Q: The target is a DUF503 domain-containing protein from a Gammaproteobacteria bacterium.

Target sequence: MESSIHVLLLVLDCHIPHAQSLKQKRAVIKSLVDRLRARLNASVAETGFLDEWQRSVIALSLVSNNRRYLQQQIDIVEQLALASSGGMTVSRIEQHWL

Starting minibinder sequence: EPPRFSVSAEAEDADGNVARFRMLKKGPGAAPRGVLFVSPPPSQAELRFRSSINASPADREEIREFVRSLLRSDDLDPVTRRLFERLLEELDAQ

Folding the sequences together gives this model.
């Protein structure tokens, strides 16, 4: 029996077009990260544009023995991205199976 | 509450690679939101397209304007550009 380890990396491209400080951006990004952590069993980190006010990259990693379960988790991430508020939009989600 | 409108459009290649665009507007005063999902980008050959548009005829112009603004980007990969172009064709047909 072959191993059933599935690792999913999701990369979210985020825009905060009205941010006027790094503090304002961090508050918005923290809100998204907190919601992702609350809904998913995932490792979550900001990984790009750390010193820019109006952009961010958020990465999530998830592991499971069930690929279909991970595909369902993608739907949750898409829902959260579409429902985003506070002056932040997620414009792009990239899926990478590792 | 149900959204004012929702849109889904997808391109898939023979290997199952997907580019998917979802868009919704929660209410009359809300800004529409759009998210592009990519897994990994499909090749340009033999693409299957499908879409679902839940919008009144009056709201279709707002969707067209949103999609046209995305097409003005010079950073789009060819498959994503084709997906948006096909979505505009669907909006104009019905």
């Amino acid at each position: 029996m072959e191993s059933s380890i599935h690792v999913l990396l999701l990369v979210l491209d985020c825009h905060i077009p009205h941010a006027q400080s790094l503090k304002q951006k961090r508050a918005v990004i923290k809100s998204l990260v907190d919601r992702l952590r609350a809904r998913l069993n995932a490792s979550v980190a900001e990984t790009g544009f750390l010193d820019e006010w109006q952009r961010s990259v958020i990465a999530l990693s998830l592991v499971s023995n069930n690929r279909r379960y991970l595909q369902q988790q993608i739907d949750i991430v898409e829902q959260l991205a579409l429902a985003s508020s506070g002056g932040m939009t997620v414009s792009r989600i990239e899926q990478h199976w590792l | 509450e149900p959204p004012r409108f929702s849109v889904s459009a997808e391109a898939e290649d023979a290997d199952g690679n997907v580019a998917r665009f979802r868009m919704l507007k929660k209410g009359p005063g809300a800004a529409p939101r759009g998210v592009l999902f990519v897994s990994p980008p499909p090749s340009q050959a033999e693409l299957r397209f499908r879409s679902s548009i839940n919008a009144s005829p009056a709201d279709r112009e707002e969707i067209r304007e949103f999609v046209r603004s995305l097409l003005r980007s010079d950073d789009l990969d060819p498959v994503t550009r084709r997906l948006f172009e096909r979505l505009l064709e669907e909006l104009d047909a019905q």

A: All structures and outcomes here are computed rather than measured, with each mutation's effect inferred from a model's assessment of the predicted interface.

Q: What does L36F do in the binder's third strand?

A: It is predicted to be strongly deleterious. The backbone of L36 hydrogen-bonds to that of target S91 and I93, pairing a binder strand with a target strand. With phenylalanine, the model cannot place the binder reliably. The ring may be too bulky here, but there is no dependable structure to confirm that.

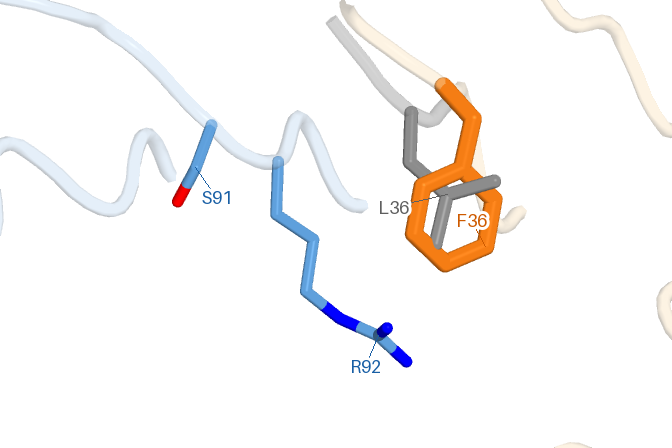
L36F is shown near target S91 and R92, with the old side chain in gray, the new one in orange and target residues in blue. Only one of the repeated predictions is pictured each time, with dashes for its possible hydrogen bonds; the text follows the consensus of the predictions, so the two can differ.

Q: And L36H, at the same position?

A: Predicted binding is much weaker. Again no trustworthy arrangement of the complex emerges, so the fate of the bonds to target S91 and I93 is unknown. Histidine is smaller and more polar than phenylalanine, but either ring may be a poor substitute for leucine's shape.

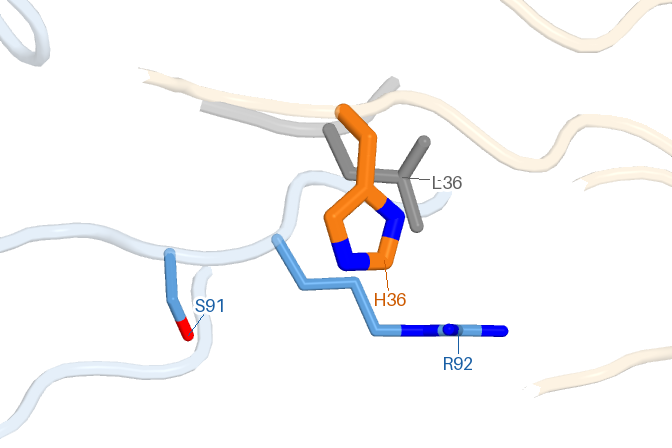
L36H is shown with target S91 and R92.

Q: What about V38L, further along that strand?

A: This mutation is predicted to be neutral. Like valine, leucine pairs its backbone with target I93 and Q95, and its extra carbon adds no contact. The working design remains the starting sequence.

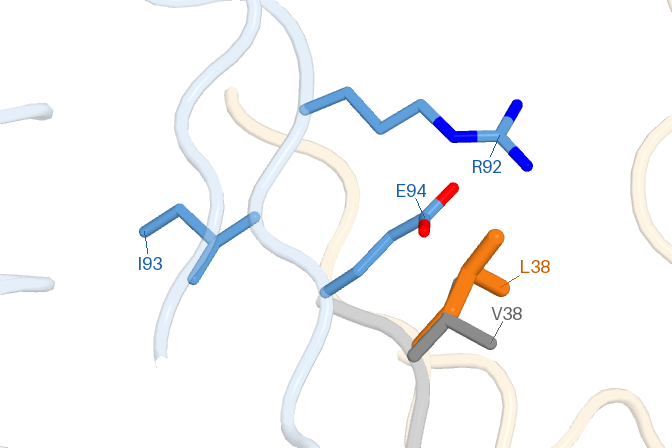
V38L is shown beside target R92, I93 and E94.

Q: How does V38Y compare?

A: It is predicted to be deleterious. Tyrosine keeps the backbone bonds to target I93 and Q95, and also lies against target R92 and hydrogen-bonds to it. However, binder S39 loses its hydrogen bond to target Q95. Accommodating the ring may cost the neighboring position more than the new contacts return.

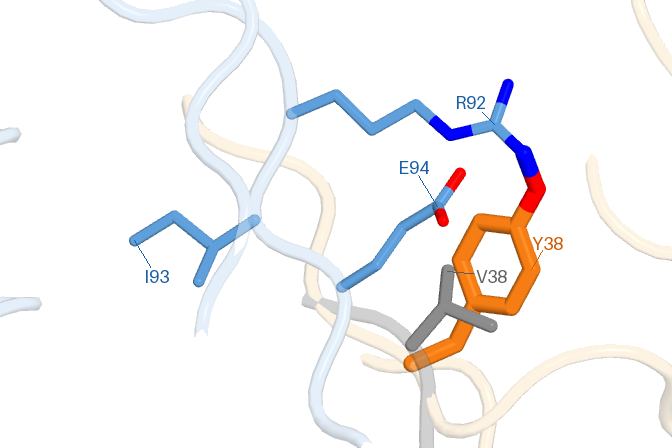
V38Y is shown beside target R92, I93 and E94.

Q: What happens with F37L, between those two positions?

A: Predicted binding is stronger. F37 touches I74 and E78 on the target's helix and I93 and Q95 on its strand, while leucine in this variant touches just the two isoleucines. Elsewhere, binder R20 gains a salt bridge to target D75, binder R22 settles against target E78, and binder V38 meets target R92. The smaller hydrophobic side chain probably lets the surrounding surfaces fit together better. F37L enters the working design.

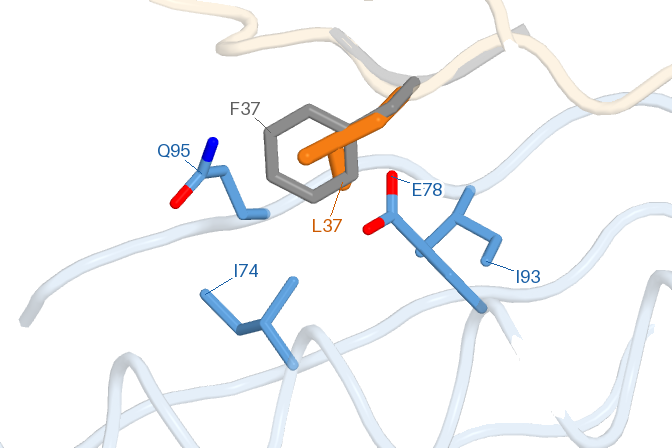
F37L is shown among target I74, E78, I93 and Q95.

Q: What is the effect of V79M, in the binder's second helix?

A: The mutation is predicted to be beneficial. Neither valine nor methionine makes a consistent contact with the target, so the interface does not explain the gain. An effect on the binder's own packing is possible. The working design now carries F37L/V79M.

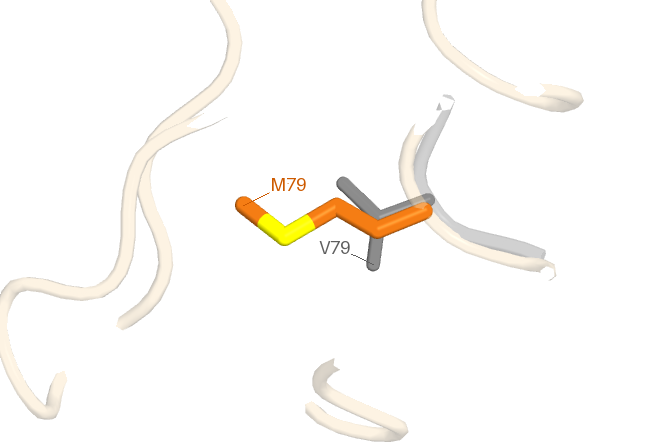
V79M is shown with no target residue close enough to be drawn.

Q: How does R33K fare, earlier in the third strand?

A: Predicted binding is essentially unchanged. Arginine hydrogen-bonds to the backbone of target S84 and rests against T89. Lysine keeps that backbone bond, adds bonds to the S84 side chain and M88 backbone, and rests against target L82 instead. Either long, positive side chain seems able to serve this target loop, and R33 stays.

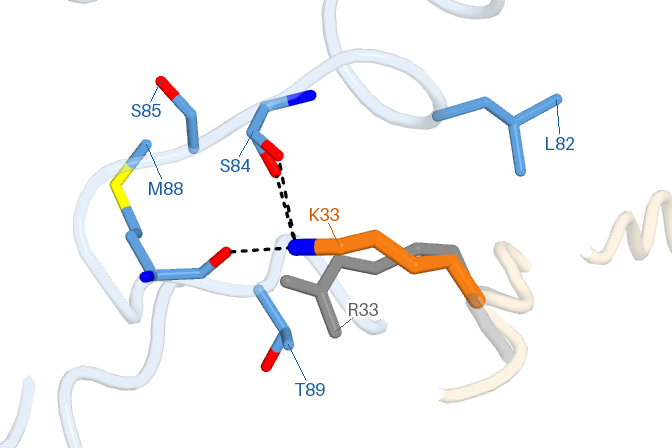
R33K is shown with target L82, S84, S85, M88 and T89.

Q: What does R20Q do in the binder's second strand?

A: It weakens predicted binding. Arginine forms salt bridges with D75 and E78 on the target's helix, whereas glutamine holds no lasting contact with the target. Being shorter and uncharged, it probably cannot satisfy this acidic patch.

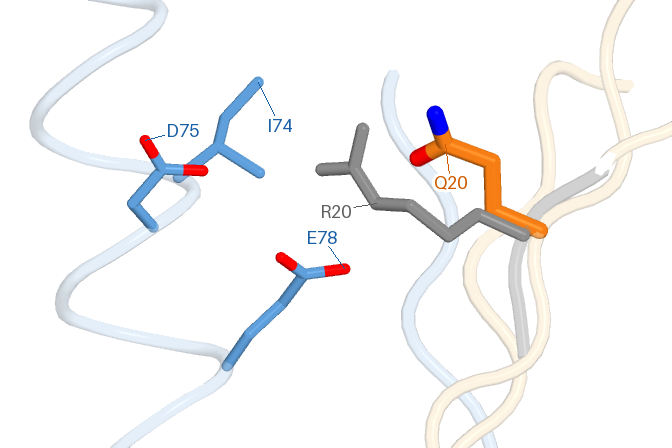
R20Q is shown opposite target I74, D75 and E78.

Q: And S39T, at the end of the third strand?

A: This one is predicted to be beneficial. Threonine preserves serine's hydrogen bond to target Q95 and also sits snugly against that residue, while binder R33 gains a hydrogen bond to target S84. The added methyl group plausibly improves the fit without giving up the hydroxyl, and threonine generally suits strands. The working design becomes F37L/S39T/V79M.

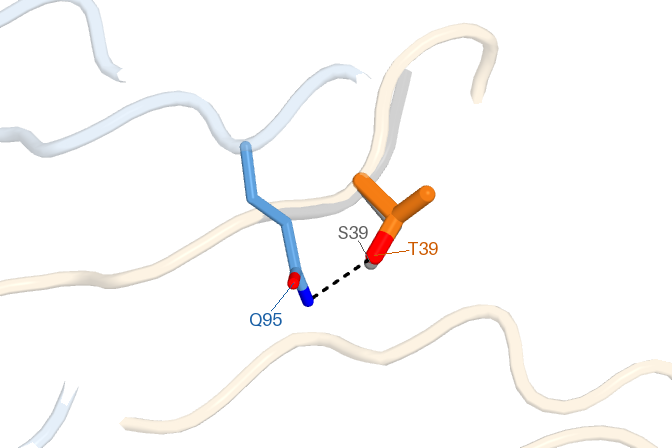
S39T is shown next to target Q95.

Q: What comes of R20G?

A: Predicted binding is far weaker. The salt bridges to target D75 and E78 vanish, and the changes spread: binder L37 and T39 no longer lie against target Q95, and binder V35 trades target A81 for V90. Glycine removes the charge, as glutamine does, but may also loosen the binder's sheet, which could explain the larger penalty.

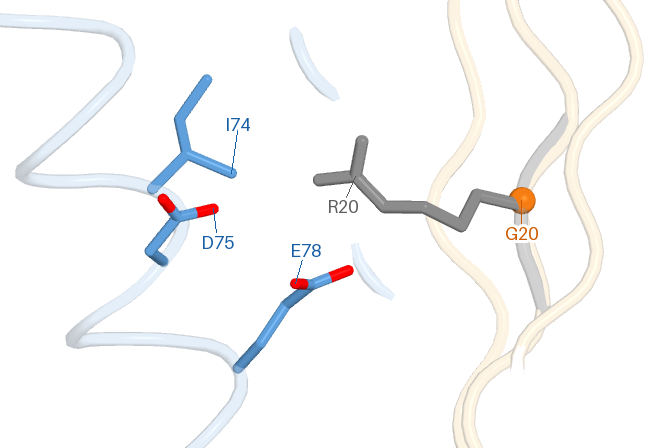
R20G is shown opposite target I74, D75 and E78.

Q: What about V35Y, in the third strand?

A: It is predicted to be deleterious. Valine nestles among target A81, L82 and I93, a hydrophobic patch where helix meets strand. Tyrosine keeps those contacts and reaches target E78, hydrogen-bonding to it, but binder R20 loses its salt bridge to target D75. The large ring may displace the binder from its preferred seat.

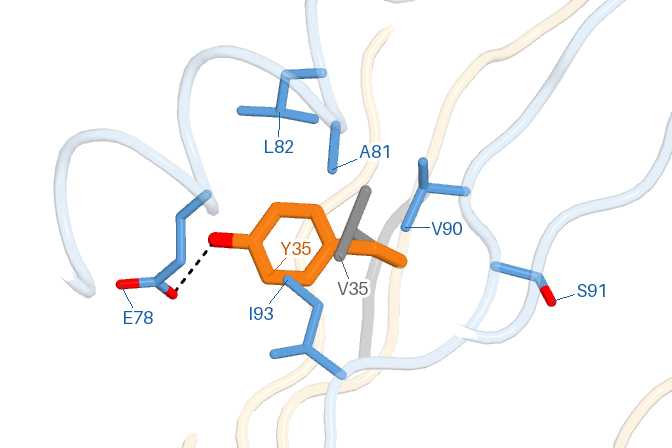
V35Y is shown with target E78, A81, L82, V90, S91 and I93.

Q: How does V35I turn out?

A: Predicted binding drops sharply. Isoleucine retains target A81, L82 and I93 and adds V90, yet binder L37 loses touch with target Q95, and binder V38 with target R92. Even one extra carbon may overfill the site and shift the paired strand, though the contacts do not explain why the penalty exceeds tyrosine's.

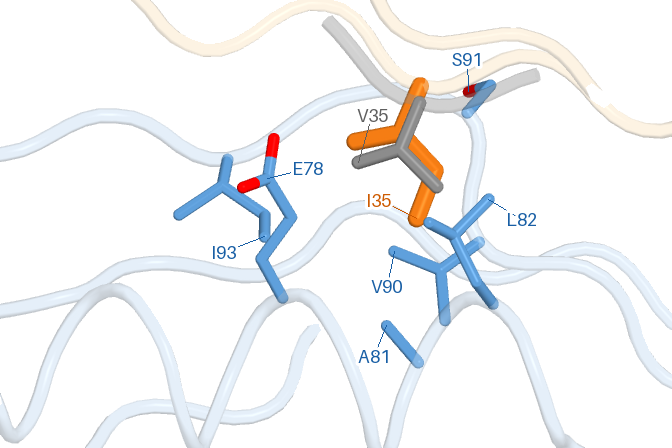
V35I is shown with target E78, A81, L82, V90, S91 and I93.

Q: What does D77E do, in a binder loop?

A: The mutation is predicted to be deleterious. Aspartate only grazes target R92, while the longer glutamate forms a salt bridge with it. At the same time, binder V38 loses its contact with R92. The new charge pair may draw the arginine away from a more useful position, and an exposed salt bridge often contributes little.

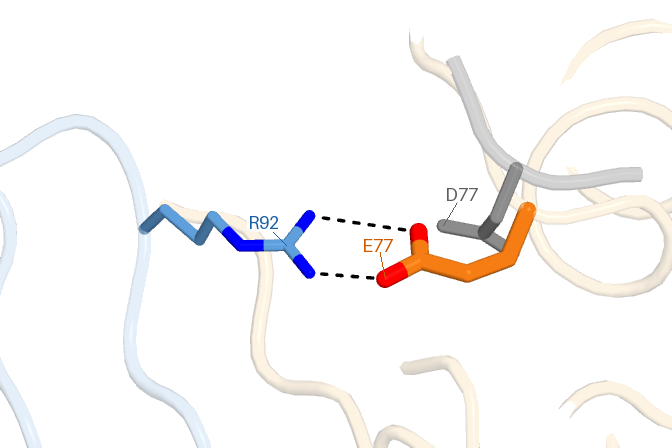
D77E is shown with target R92.

Q: Returning to binder position 35, what about V35L?

A: Predicted binding is weaker. Leucine keeps target L82 and I93, gives up A81, and spreads onto E78, V90, S91 and R92. Binder R33 gains a hydrogen bond to the backbone of target L82, but binder L37 loses target I74 and binder V38 loses target R92. As with tyrosine and isoleucine, a larger side chain seems to gain local contacts at its neighbors' expense.

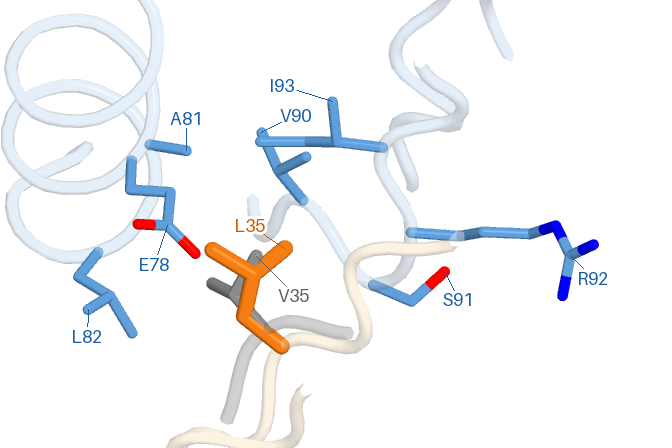
V35L is shown with target E78, A81, L82, V90, S91, R92 and I93.

Q: What happens with L37F, which restores the starting residue?

A: It is predicted to be strongly deleterious. In the current working design, leucine touches target I74, E78, I93 and Q95, and phenylalanine touches the same set. What disappears is binder R20's salt bridge to target D75 and binder V38's contact with target R92, both of which arrived with F37L. That supports the idea that the ring holds nearby surfaces apart.

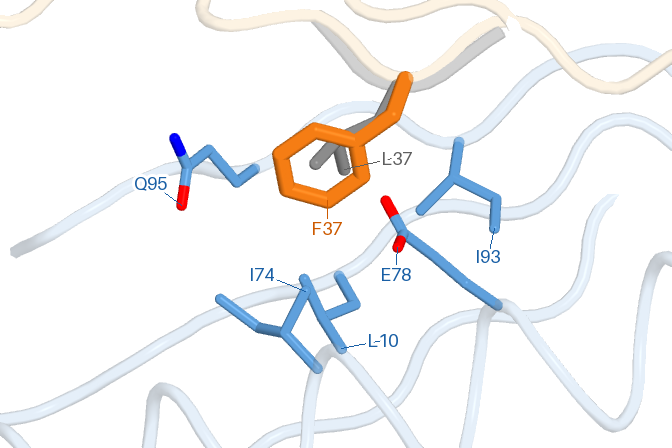
L37F is shown among target L10, I74, E78, I93 and Q95.

Q: How does V38M fare?

A: It weakens predicted binding. Methionine matches valine's contacts with target R92 and E94 and its backbone bonds to I93 and Q95. However, binder L37 and T39 no longer rest against target Q95. Like tyrosine, this longer side chain may unsettle the end of the strand, where the more compact leucine is tolerated.

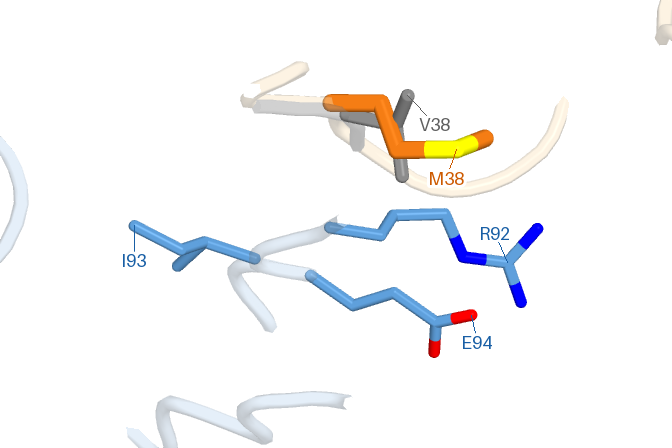
V38M is shown beside target R92, I93 and E94.

Q: And L37A?

A: Predicted binding is much weaker. Alanine reaches only target E78, giving up I74, I93 and Q95. Binder R20 also loses its salt bridge to target D75, binder V38 its contact with target R92, and binder T39 its close fit against target Q95. Alanine probably underfills a hydrophobic site that phenylalanine crowds.

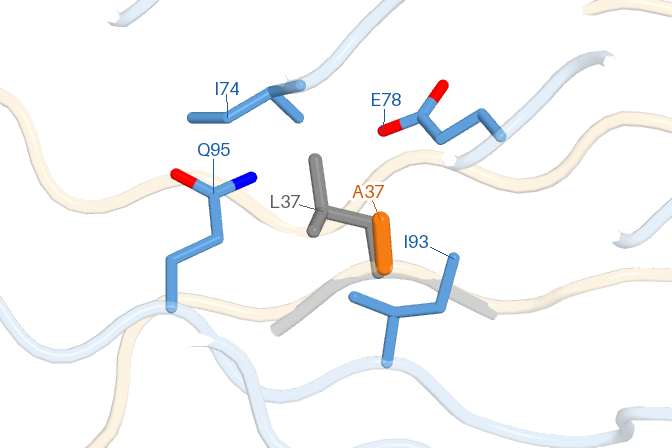
L37A is shown among target I74, E78, I93 and Q95.

Q: What is the effect of L36S?

A: It is predicted to be highly deleterious. Serine keeps the backbone bonds to target S91 and I93, but binder V35 shifts from target A81 to V90, and binder L37 loses target Q95. Taken with the phenylalanine and histidine variants, this suggests that leucine's shape and hydrophobicity help hold the strand in position, even though its direct bonds to the target use only the backbone.

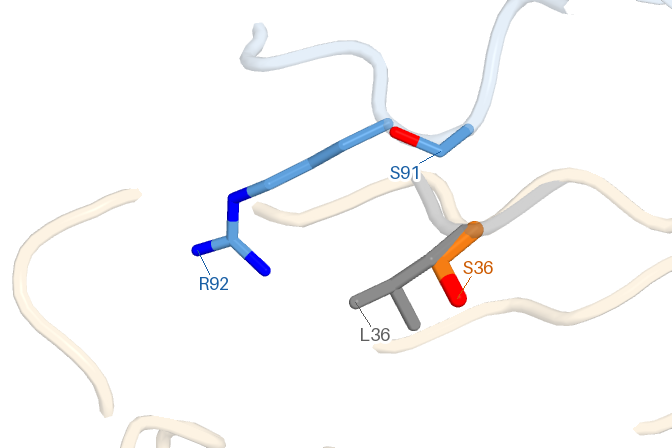
L36S is shown with target S91 and R92.

Q: Which design comes out best overall?

A: The F37L/S39T/V79M variant does, with a confidently modelled interface and much stronger predicted binding than the starting design.

Final sequence: EPPRFSVSAEAEDADGNVARFRMLKKGPGAAPRGVLLVTPPPSQAELRFRSSINASPADREEIREFVRSLLRSDDLDPMTRRLFERLLEELDAQ

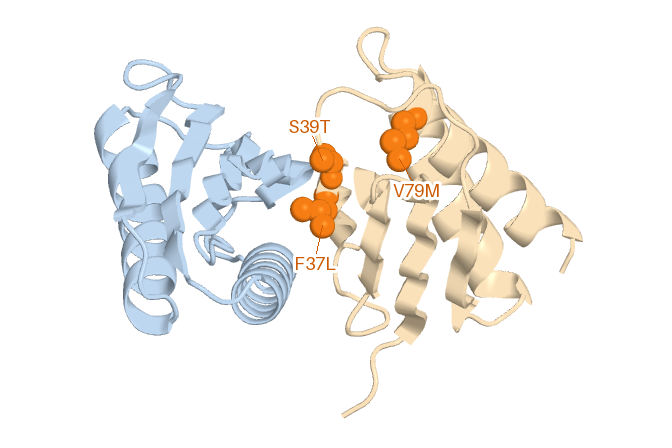
The whole final complex is shown with the target in pale blue, the binder in pale orange and the side chains that differ from the start as orange spheres.

Q: What does this target want from a binder?

A: The predictions favor a binder strand that pairs with the target's strand, through backbone bonds from binder L36 and V38 to target S91, I93 and Q95. Along it, fit matters. Binder position 35 favors a small valine against target A81, L82 and I93. Position 36 favors leucine, and position 37 a medium-sized leucine between target I74 and I93. Position 38 takes valine or, as tested in the starting design, leucine. Position 39 favors threonine against target Q95.

Around that strand, the predictions favor positive charge facing the target's acidic helix, with binder R20 bridging to D75 and E78 and binder R22 also engaging E78. Binder L24 covers target L82, and either arginine or lysine at binder position 33 suits the target loop around S84. Away from the interface, methionine is favored at binder position 79, for reasons the contacts leave open.

In the binder, the predictions argue against enlarging V35, placing rings or very small residues at 36 or 37, using tyrosine or methionine at 38, removing the charge at 20, or lengthening D77 to glutamate. A new hydrogen bond or salt bridge is no guarantee of stronger predicted binding when neighboring residues lose their contacts.